Client: The target is an HMA domain-containing protein from Microcystis: MLVFSYKVTEVTTMTITLKVPSIACEGCANTITKAINNQQPAAQISVDVANKIVTVETTASRAEIAQWISEVGHTVESGSES

The starting antibody Fv, numbered sequentially along each chain, is: VH: QVQLVQSGAEVKKPGSSVKVSCKASGGTSIYYAISWVRQAPGQGLEWMGWILRIVRIPNYAQKFQGRVIITADESSNTAYMELNSLKSEDTAVYYCAKSIDESTPGTIIIRPDAFDIWGQGTMVTVSS VL: DIVLTQTPLSLPVSLGDQASISCRSSQSVVDSFGETRQHWYLQKPGQSPKLLIYKISNRASGVPDRFSGSGSGTDFTLKISRVEAEDLGVYFCSQIGLLGRITFGAGTKLELK

This is the structural model for those sequences.
């Protein structure tokens, strides 16, 4: 008797925190938010302008989020994980 | 404080589309979302989707994906909800609602939360 | 999606009674920021819903202190210490889950006996 099994790939939602030293103002926060939401409309975002920290609830990887931020001209601090 | 004023009641035939407007006025808050929530006669509340004011990119409830289009016009400070391929079960009051904006000068929060301000509702009736 | 089950669906009261409304979620509603975005709305007859309680226990502006919310995890409760005529209507619990997904309970109608 042959048994067929189906594997379901789960995507995990998690919070990613990135240090973005190039953030200077609320306009930077708006630009970064648009960059992320263009790729993931459902992503939830908080930006600490003073400490230059971006926190994202997303199914994307940290590398993807960092890349999207970089593509709009902001610098993501390397080696920072959380 | 922000006020939300919606367009007037509509009577539509099955298979057609409806576009409801929601004009925001007053207040200085800009980091909020406009959500669309409907209520069929005698029924509960059903979330349809939201759009962030500052980025104008919508997020849709799964049930309405492909049938609803939510947009925002920055120049008129107006959000729109368009529902296509109307059926009799789409007969409902359609509300727009604003999320609480908890942003501070040093912390910008772009996460929709509770709906603190609601529009007056727009009755859409779908009948032959 | 997270299902919110409200009990009771109808709650007949006399004015001055204490009232209690339960909202149970099908899974934890703590988001990945560590917040519980569970809310209560009141819809009076012929009116739009109004925010009553947000994030479990915070009263919205202008809401009397006879309203209180409590709970954690999957179980949430709204209490009215002394029901007044202006409190009659339908109470909805709601939650905002991961990636901003929003669901409502079916509602609890608070009505006179």
């Amino acid at each position: 008797m042959l048994v067929f099994s189906y594997k379901v790939t789960e995507v995990t939602t998690m919070t990613i925190t990135l240090k973005v030293p190039s953030i200077a103002c609320e306009g930077c926060a708006n630009t970064i938010t648009k960059a992320i939401n263009n790729q993931q409309p459902a992503a939830q975002i908080s930006v600490d302008v003073a400490n230059k920290i971006v926190t994202v609830e997303t199914t994307a990887s940290r590398a993807e989020i960092a890349q999207w931020i970089s593509e709009v001209g902001h610098t993501v601090e390397s080696g920072s994980e959380s | 404080q922000v006020q939300l004023v919606q367009s007037g009641a509509e009577v539509k035939k099955p298979g057609s589309s409806v576009k409801v407007s929601c004009k925001a006025s007053g207040g200085t808050s800009i980091y909020y979302a406009i959500s669309w929530v409907r209520q069929a006669p005698g029924q509960g509340l059903e979330w349809m989707g939201w759009i962030l004011r500052i980025v104008r990119i919508p997020n849709y409830a799964q049930k309405f994906q492909g049938r609803v289009i939510i947009t925002a016009d920055e120049s008129s400070n107006t959000a729109y909800m368009e529902l296509n391929s109307l059926k009799s079960e789409d007969t409902a009051v359609y509300y727009c609602a604003k999320s609480i904006d908890e942003s501070t000068p040093g912390t910008i929060i772009i996460r929709p939360d509770a709906f603190d301000i609601w529009g007056q509702g727009t009755m859409v009736t779908v009948s032959s | 999606d997270i299902v919110l089950t409200q009990t009771p669906l109808s709650l007949p009261v006399s004015l001055g009674d204490q009232a209690s409304i339960s909202c149970r979620s099908s899974q934890s509603v703590v988001d990945s920021f560590g917040e519980t975005r569970q809310h209560w709305y009141l819809q009076k007859p012929g009116q739009s819903p109004k925010l009553l309680i947000y994030k479990i226990s915070n009263r919205a502006s202008g809401v009397p202190d006879r309203f209180s919310g409590s709970g954690s995890g999957t179980d949430f409760t709204l209490k009215i210490s002394r029901v007044e005529a202006e409190d009659l209507g339908v109470y909805f619990c709601s939650q905002i889950g991961l990636l901003g997904r929003i669901t409502f309970g079916a509602g609890t109608k608070l009505e006179l006996k």

Consultant: Every structure and binding effect discussed here is predicted, not measured.

Client: Take VH p.Pro58Phe + VH p.Gly106Leu + VL p.Phe33Leu. Pro58 grazes target Pro41, Gly106 hydrogen-bonds backbone to backbone with target Val49, and Phe33 rests on target Gln44, Thr55 and Glu57. Is the effect on affinity positive, negative, or null?

Consultant: Strongly negative, by prediction. No reliable pose emerges, and the blame cannot be divided among the replacements. The starting design remains the parent.

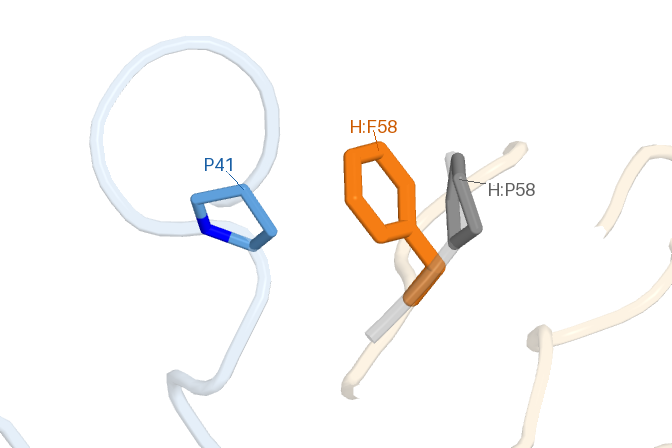
VH p.Pro58Phe overlaid on the parent's pose near target Pro41, with the old side chain gray, the new one orange and target residues blue. Each close-up shows one of several predicted models, with close polar atoms joined by dashes; the description keeps to bonds found in a majority of the models.

Client: VH Ile108 contacts target Glu26 and Ala29 and pairs its backbone with Val47; VL Leu98 touches target Thr13. Might you tell me whether VH p.Ile108Val + VL p.Phe33Leu + VL p.Leu98Val makes a weaker binder?

Consultant: Yes, a weaker one is predicted, with no trustworthy pose. Each replacement shrinks a contacting side chain, so lost packing is plausible.

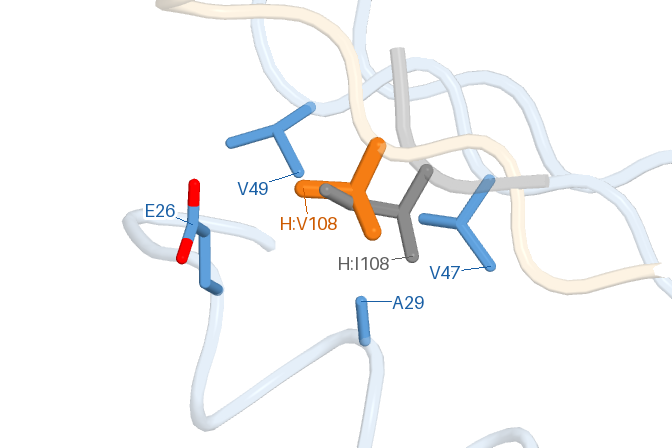
VH p.Ile108Val with target Glu26, Ala29, Val47 and Val49.

Client: VH Pro105 brushes target Glu26, and VL Ser32 hydrogen-bonds to target Thr15 and Glu57. Would VH p.Pro105Ala + VH p.Gly106Ala + VL p.Ser32Trp tighten or loosen the grip?

Consultant: Loosen it, the prediction says, and the pose is uncertain. Tryptophan may crowd serine's polar site, though the CDR-H3 replacements could also matter.

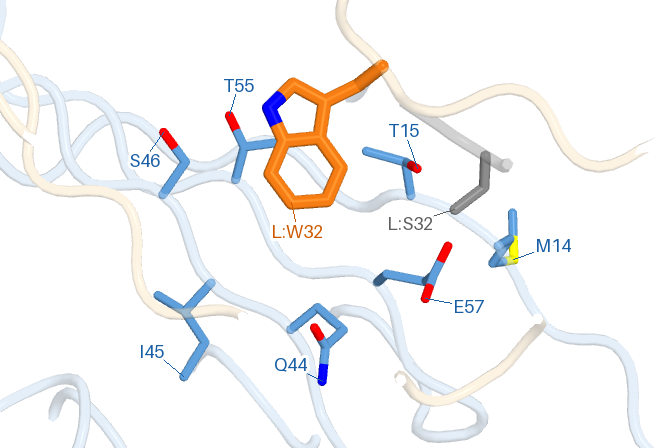
VL p.Ser32Trp overlaid on the parent's pose, with target residues including Thr15 and Glu57.

Client: VH Arg111 lies against target Gln44. If we swap in VH p.Arg111Trp, does the binder hold on any differently?

Consultant: Yes, it loses much of its predicted hold and finds no dependable pose. A rigid ring may be a poor substitute for a flexible, charged side chain here.

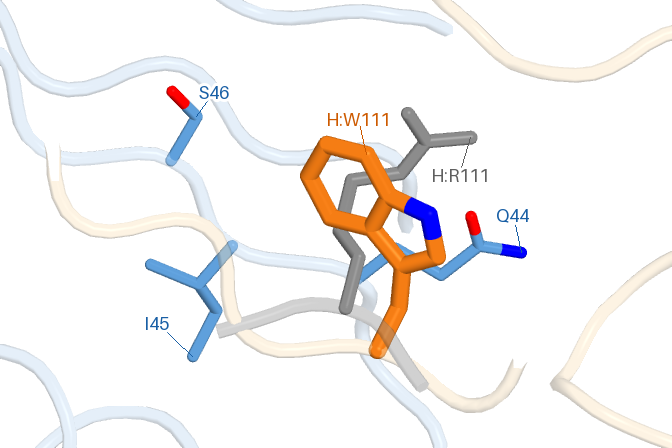
VH p.Arg111Trp with target Gln44, Ile45 and Ser46.

Client: VH Ile109 skims target Ile45 and Ser46, and VL Gly100 skims target Ala42, Gln44 and Glu57. Is the effect of VH p.Ile109Leu + VL p.Ser32Asn + VL p.Gly100Pro positive, negative, or null?

Consultant: The computed effect is strongly negative, with the pose unresolved. Proline could distort CDR-L3, or asparagine could upset serine's hydrogen bonds; neither is tested alone.

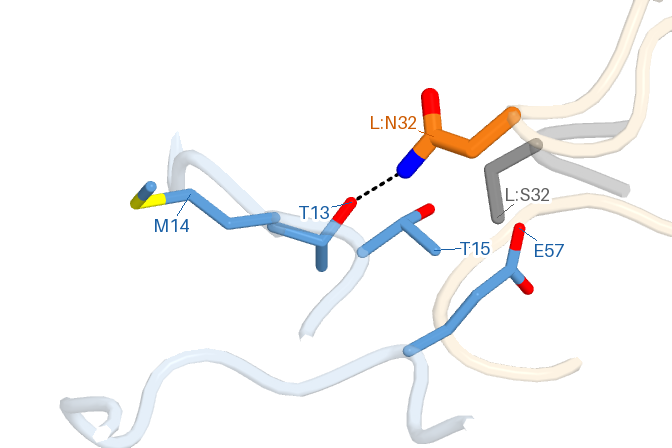
VL p.Ser32Asn with target Thr13, Met14, Thr15 and Glu57.

Client: VH Ile54 only grazes target Asn30. I wonder whether VH p.Ile54Leu + VH p.Gly106Asp + VL p.Ser32Ala weakens binding.

Consultant: Yes, predicted binding is weaker. Leu54 packs against target Asn30 and Thr33, Asp106 keeps the backbone bond, and VL Arg37 gains a salt bridge to target Glu57. However, Ala32, lacking a hydroxyl, keeps only its backbone bond and packing with Glu57. VH Tyr31 also loses its bond to target Asn30, and VH Ile108 and VL Phe33 lose some packing. These losses may outweigh the gains.

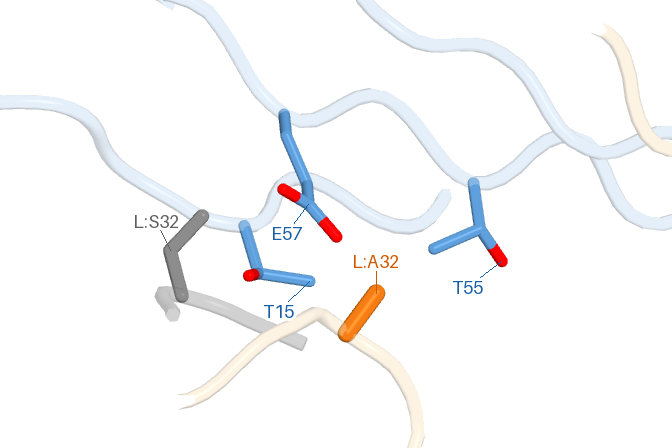
VL p.Ser32Ala with target Thr15, Thr55 and Glu57, the parent overlaid on the new pose.

Client: Back at the arginine touching target Gln44, would VH p.Arg111Val tighten or loosen the grip?

Consultant: Loosen it greatly, as modelled, leaving no credible pose. Since small and large hydrophobic replacements both fare badly, arginine's charge or flexible reach probably matters in this parent.

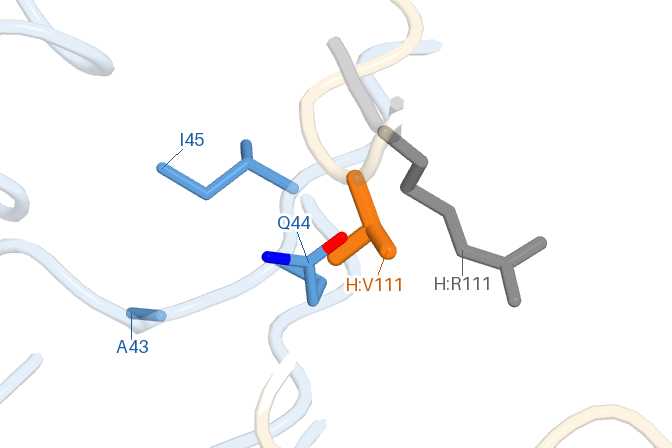
VH p.Arg111Val overlaid on the parent's pose, with target Ala43, Gln44 and Ile45.

Client: If we swap in VH p.Pro105Arg + VL p.Phe33Tyr + VL p.Leu98Glu, at the residues near target Glu26, Thr55 and Thr13 respectively, does the hold change?

Consultant: Yes, the predicted hold drops sharply, and the binder cannot be placed reliably. Glu98 might be repelled by nearby target Glu57, but the other replacements cannot be ruled out.

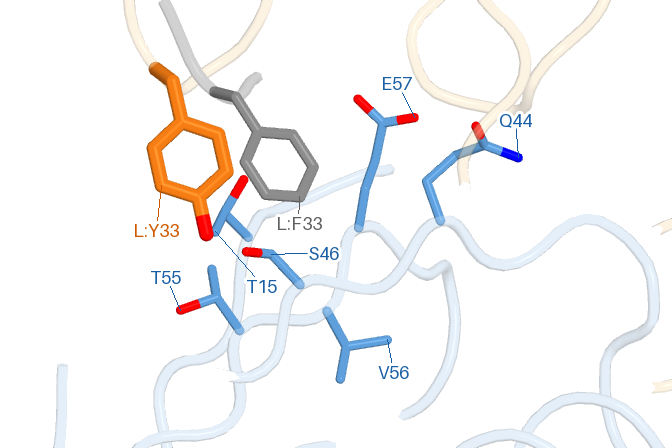
VL p.Phe33Tyr overlaid on the parent's pose, with target residues including Gln44, Thr55 and Glu57.

Client: VH Leu52 brushes target Asn37, VH Val55 sits on target Thr33 and Lys34, and VH Gly106 offers only its backbone bond. Is the effect of VH p.Leu52Asn + VH p.Val55Thr + VH p.Gly106Thr positive, negative, or null?

Consultant: Strongly positive, by prediction, so this becomes the parent. Thr106 keeps the bond to target Val49 and adds packing on Ala50. Thr55 retains valine's contacts, while Asn52 grazes target Thr33. VH Ile57 gains target Lys34, and VH Ile109 and VL Phe33 gain target Ser46, although VH Ile110 loses its contacts and VH Tyr31 its bond to target Asn30. Threonine's branched side chain may steady CDR-H3 along the target strand, but this design cannot apportion credit.

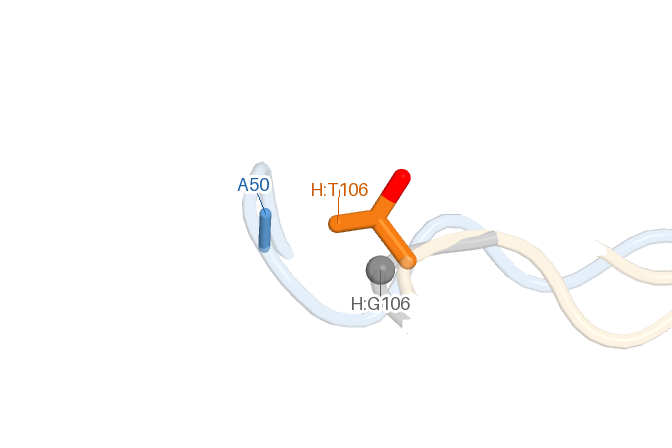
VH p.Gly106Thr beside target Ala50.

Client: VH Arg56 now has no lasting target contact. Could you tell me whether VH p.Arg56Glu makes a weaker binder?

Consultant: Not weaker; predicted to be stronger, in fact, and it carries forward. Glu56 makes no lasting contact either. VL Phe33 regains target Thr55 and VL Leu99 its backbone bond to target Glu57, while VH Ile57 leaves target Pro41. Arg56 lies near target Lys34 in the starting design, so relief of charge repulsion is a plausible reason.

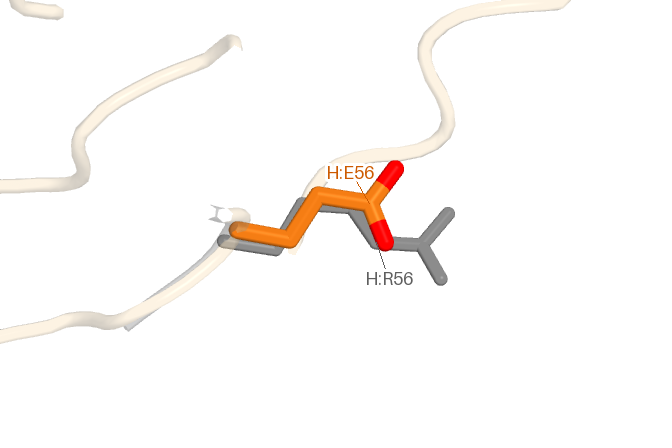
VH p.Arg56Glu, with no target residue close enough to draw.

Client: VH Thr55 rests on target Thr33 and Lys34. Would the reversion VH p.Thr55Val tighten or loosen the grip?

Consultant: Loosen it, in the prediction, so threonine stays. Valine touches the same residues and VH Ile57 recovers target Pro41, so contacts don't explain the drop. The two side chains have similar shapes, suggesting that a hydroxyl suits this polar helix face better than a methyl.

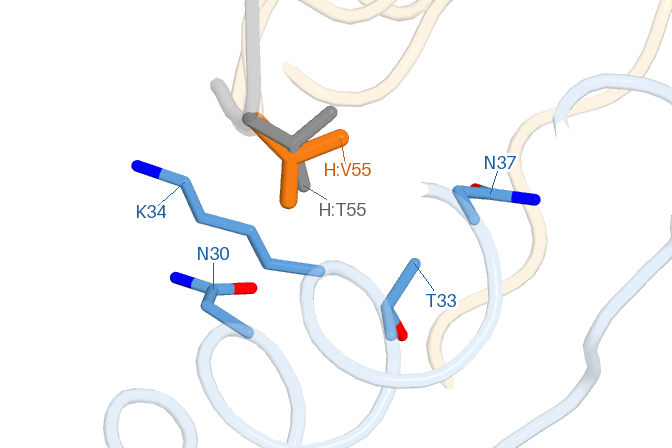
VH p.Thr55Val with target Asn30, Thr33, Lys34 and Asn37.

Client: VH Tyr31 now only skims target Glu26 and Asn30. If we swap in VH p.Tyr31Ile, does the binder hold on differently?

Consultant: Yes, it is expected to hold on better, and this is the new parent. Ile31 has no persistent target contact, while VL Leu98 gains packing on target Glu57. The tyrosine seems dispensable by now, though the contacts give no clear reason for the gain.

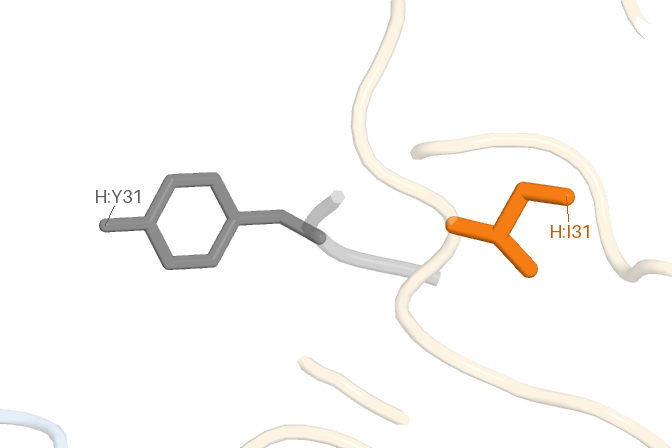
VH p.Tyr31Ile, the parent overlaid on the new pose, with no target residue close enough to draw.

Client: VH Thr107 lightly touches target Ser46, Val47 and Asp48. Is the effect of VH p.Thr107Glu positive, negative, or null?

Consultant: Strongly negative, as computed, with no convincing pose. Glutamate may be repelled by Asp48, and it gives up the β-branching that favors a strand conformation.

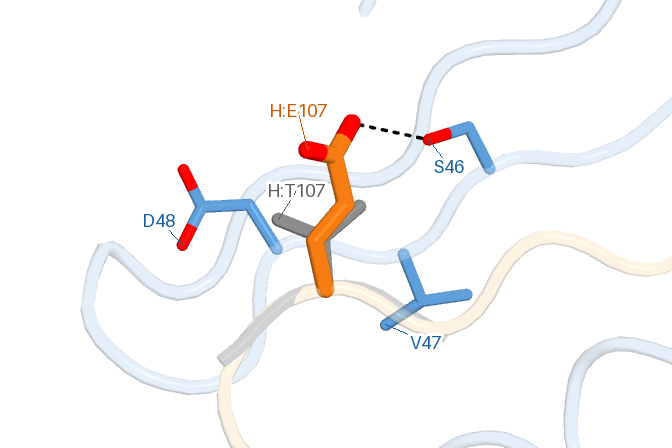
VH p.Thr107Glu with target Ser46, Val47 and Asp48.

Client: VH Ile57 nestles against target Lys34, Asn37 and Asn38. I wonder whether VH p.Ile57Met makes a weaker binder.

Consultant: Yes, far weaker by prediction, and the pose becomes unreliable. Methionine is also hydrophobic but unbranched and flexible, so isoleucine's particular shape probably matters against this helix.

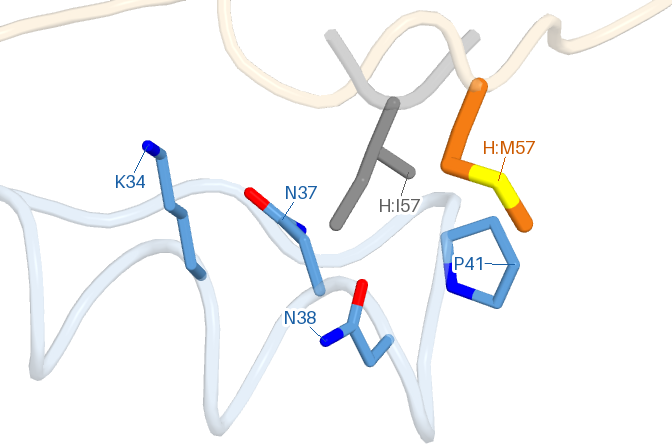
VH p.Ile57Met with target Lys34, Asn37, Asn38 and Pro41.

Client: VL Leu99 contacts target Thr13, Ala42 and Glu57, and its backbone bonds to Glu57. Would VL p.Leu99Ile tighten or loosen the grip?

Consultant: Loosen it greatly, the model suggests, with no settled pose. The size is unchanged, but branching nearer the backbone may spoil the fit or the hydrogen bond.

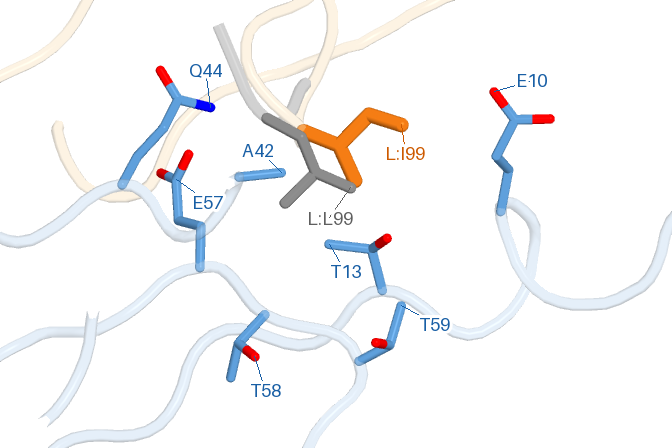
VL p.Leu99Ile with target residues including Thr13, Ala42 and Glu57.

Client: VH Ile57 and Ile108 both pack against the target helix, and VL Leu98 against target Thr13 and Glu57. If we swap in VH p.Ile57Thr + VH p.Ile108Val + VL p.Leu98Phe, does the hold change?

Consultant: Yes, much of the predicted hold goes, along with any dependable pose. Trimming both isoleucines may cost packing, and phenylalanine may crowd its site, but their effects are inseparable here.

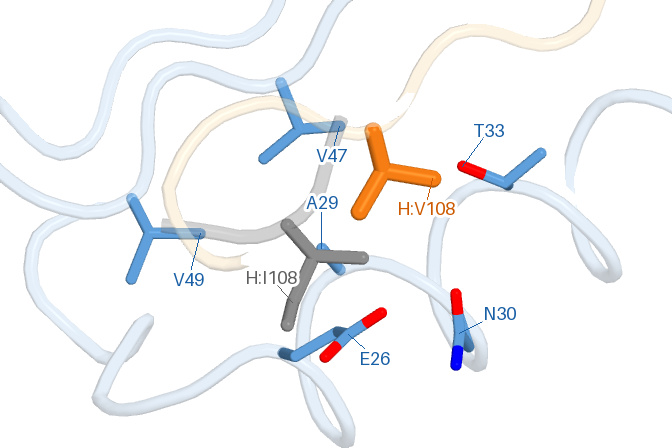
VH p.Ile108Val with target residues including Glu26, Ala29 and Val47.

Client: Which design comes out best overall?

Consultant: The one carrying VH p.Tyr31Ile + p.Leu52Asn + p.Val55Thr + p.Arg56Glu + p.Gly106Thr, with VL unchanged. It is predicted to bind far better than the start, with a confidently modelled interface: VH: QVQLVQSGAEVKKPGSSVKVSCKASGGTSIIYAISWVRQAPGQGLEWMGWINRITEIPNYAQKFQGRVIITADESSNTAYMELNSLKSEDTAVYYCAKSIDESTPTTIIIRPDAFDIWGQGTMVTVSS VL: DIVLTQTPLSLPVSLGDQASISCRSSQSVVDSFGETRQHWYLQKPGQSPKLLIYKISNRASGVPDRFSGSGSGTDFTLKISRVEAEDLGVYFCSQIGLLGRITFGAGTKLELK

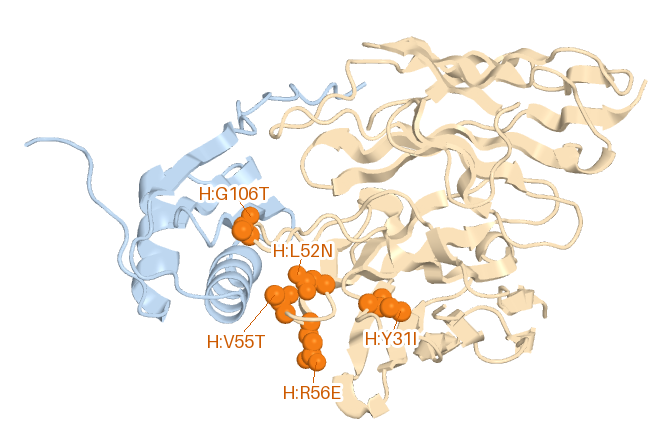
The final complex, target pale blue and binder pale orange, with side chains that differ from the start as orange spheres.

Client: What does this target want from a binder?

Consultant: The predictions favor a CDR-H3 that pairs backbones with target Val47 and Val49, using branched side chains: VH Thr106 on target Ala50, Ile108 on Glu26 and Ala29, and Ile109 on Ser46. Against the target helix, they favor VH Ile54 on Asn30, a small polar Thr55 on Thr33 and Lys34, and Ile57 on Lys34, Asn37 and Asn38, with VH Asn59 beside target Pro41 and Ala42. They prefer glutamate to arginine at VH 56 and isoleucine to tyrosine at VH 31.

In VL, they favor Ser32 hydrogen-bonding to target Thr15 and Glu57, aromatic Phe33 over Gln44, Ser46 and Thr55, and Leu98 and Leu99 against Thr13 and Glu57. The case for VL 32, 33 and 98 and VH 106, 108 and 109 rests on contacts and combined replacements, so it is less certain.

Single replacements argue against glutamate at VH 107, tryptophan or valine at VH 111, and even the conservative choices of valine at VH 55, methionine at VH 57 and isoleucine at VL 99.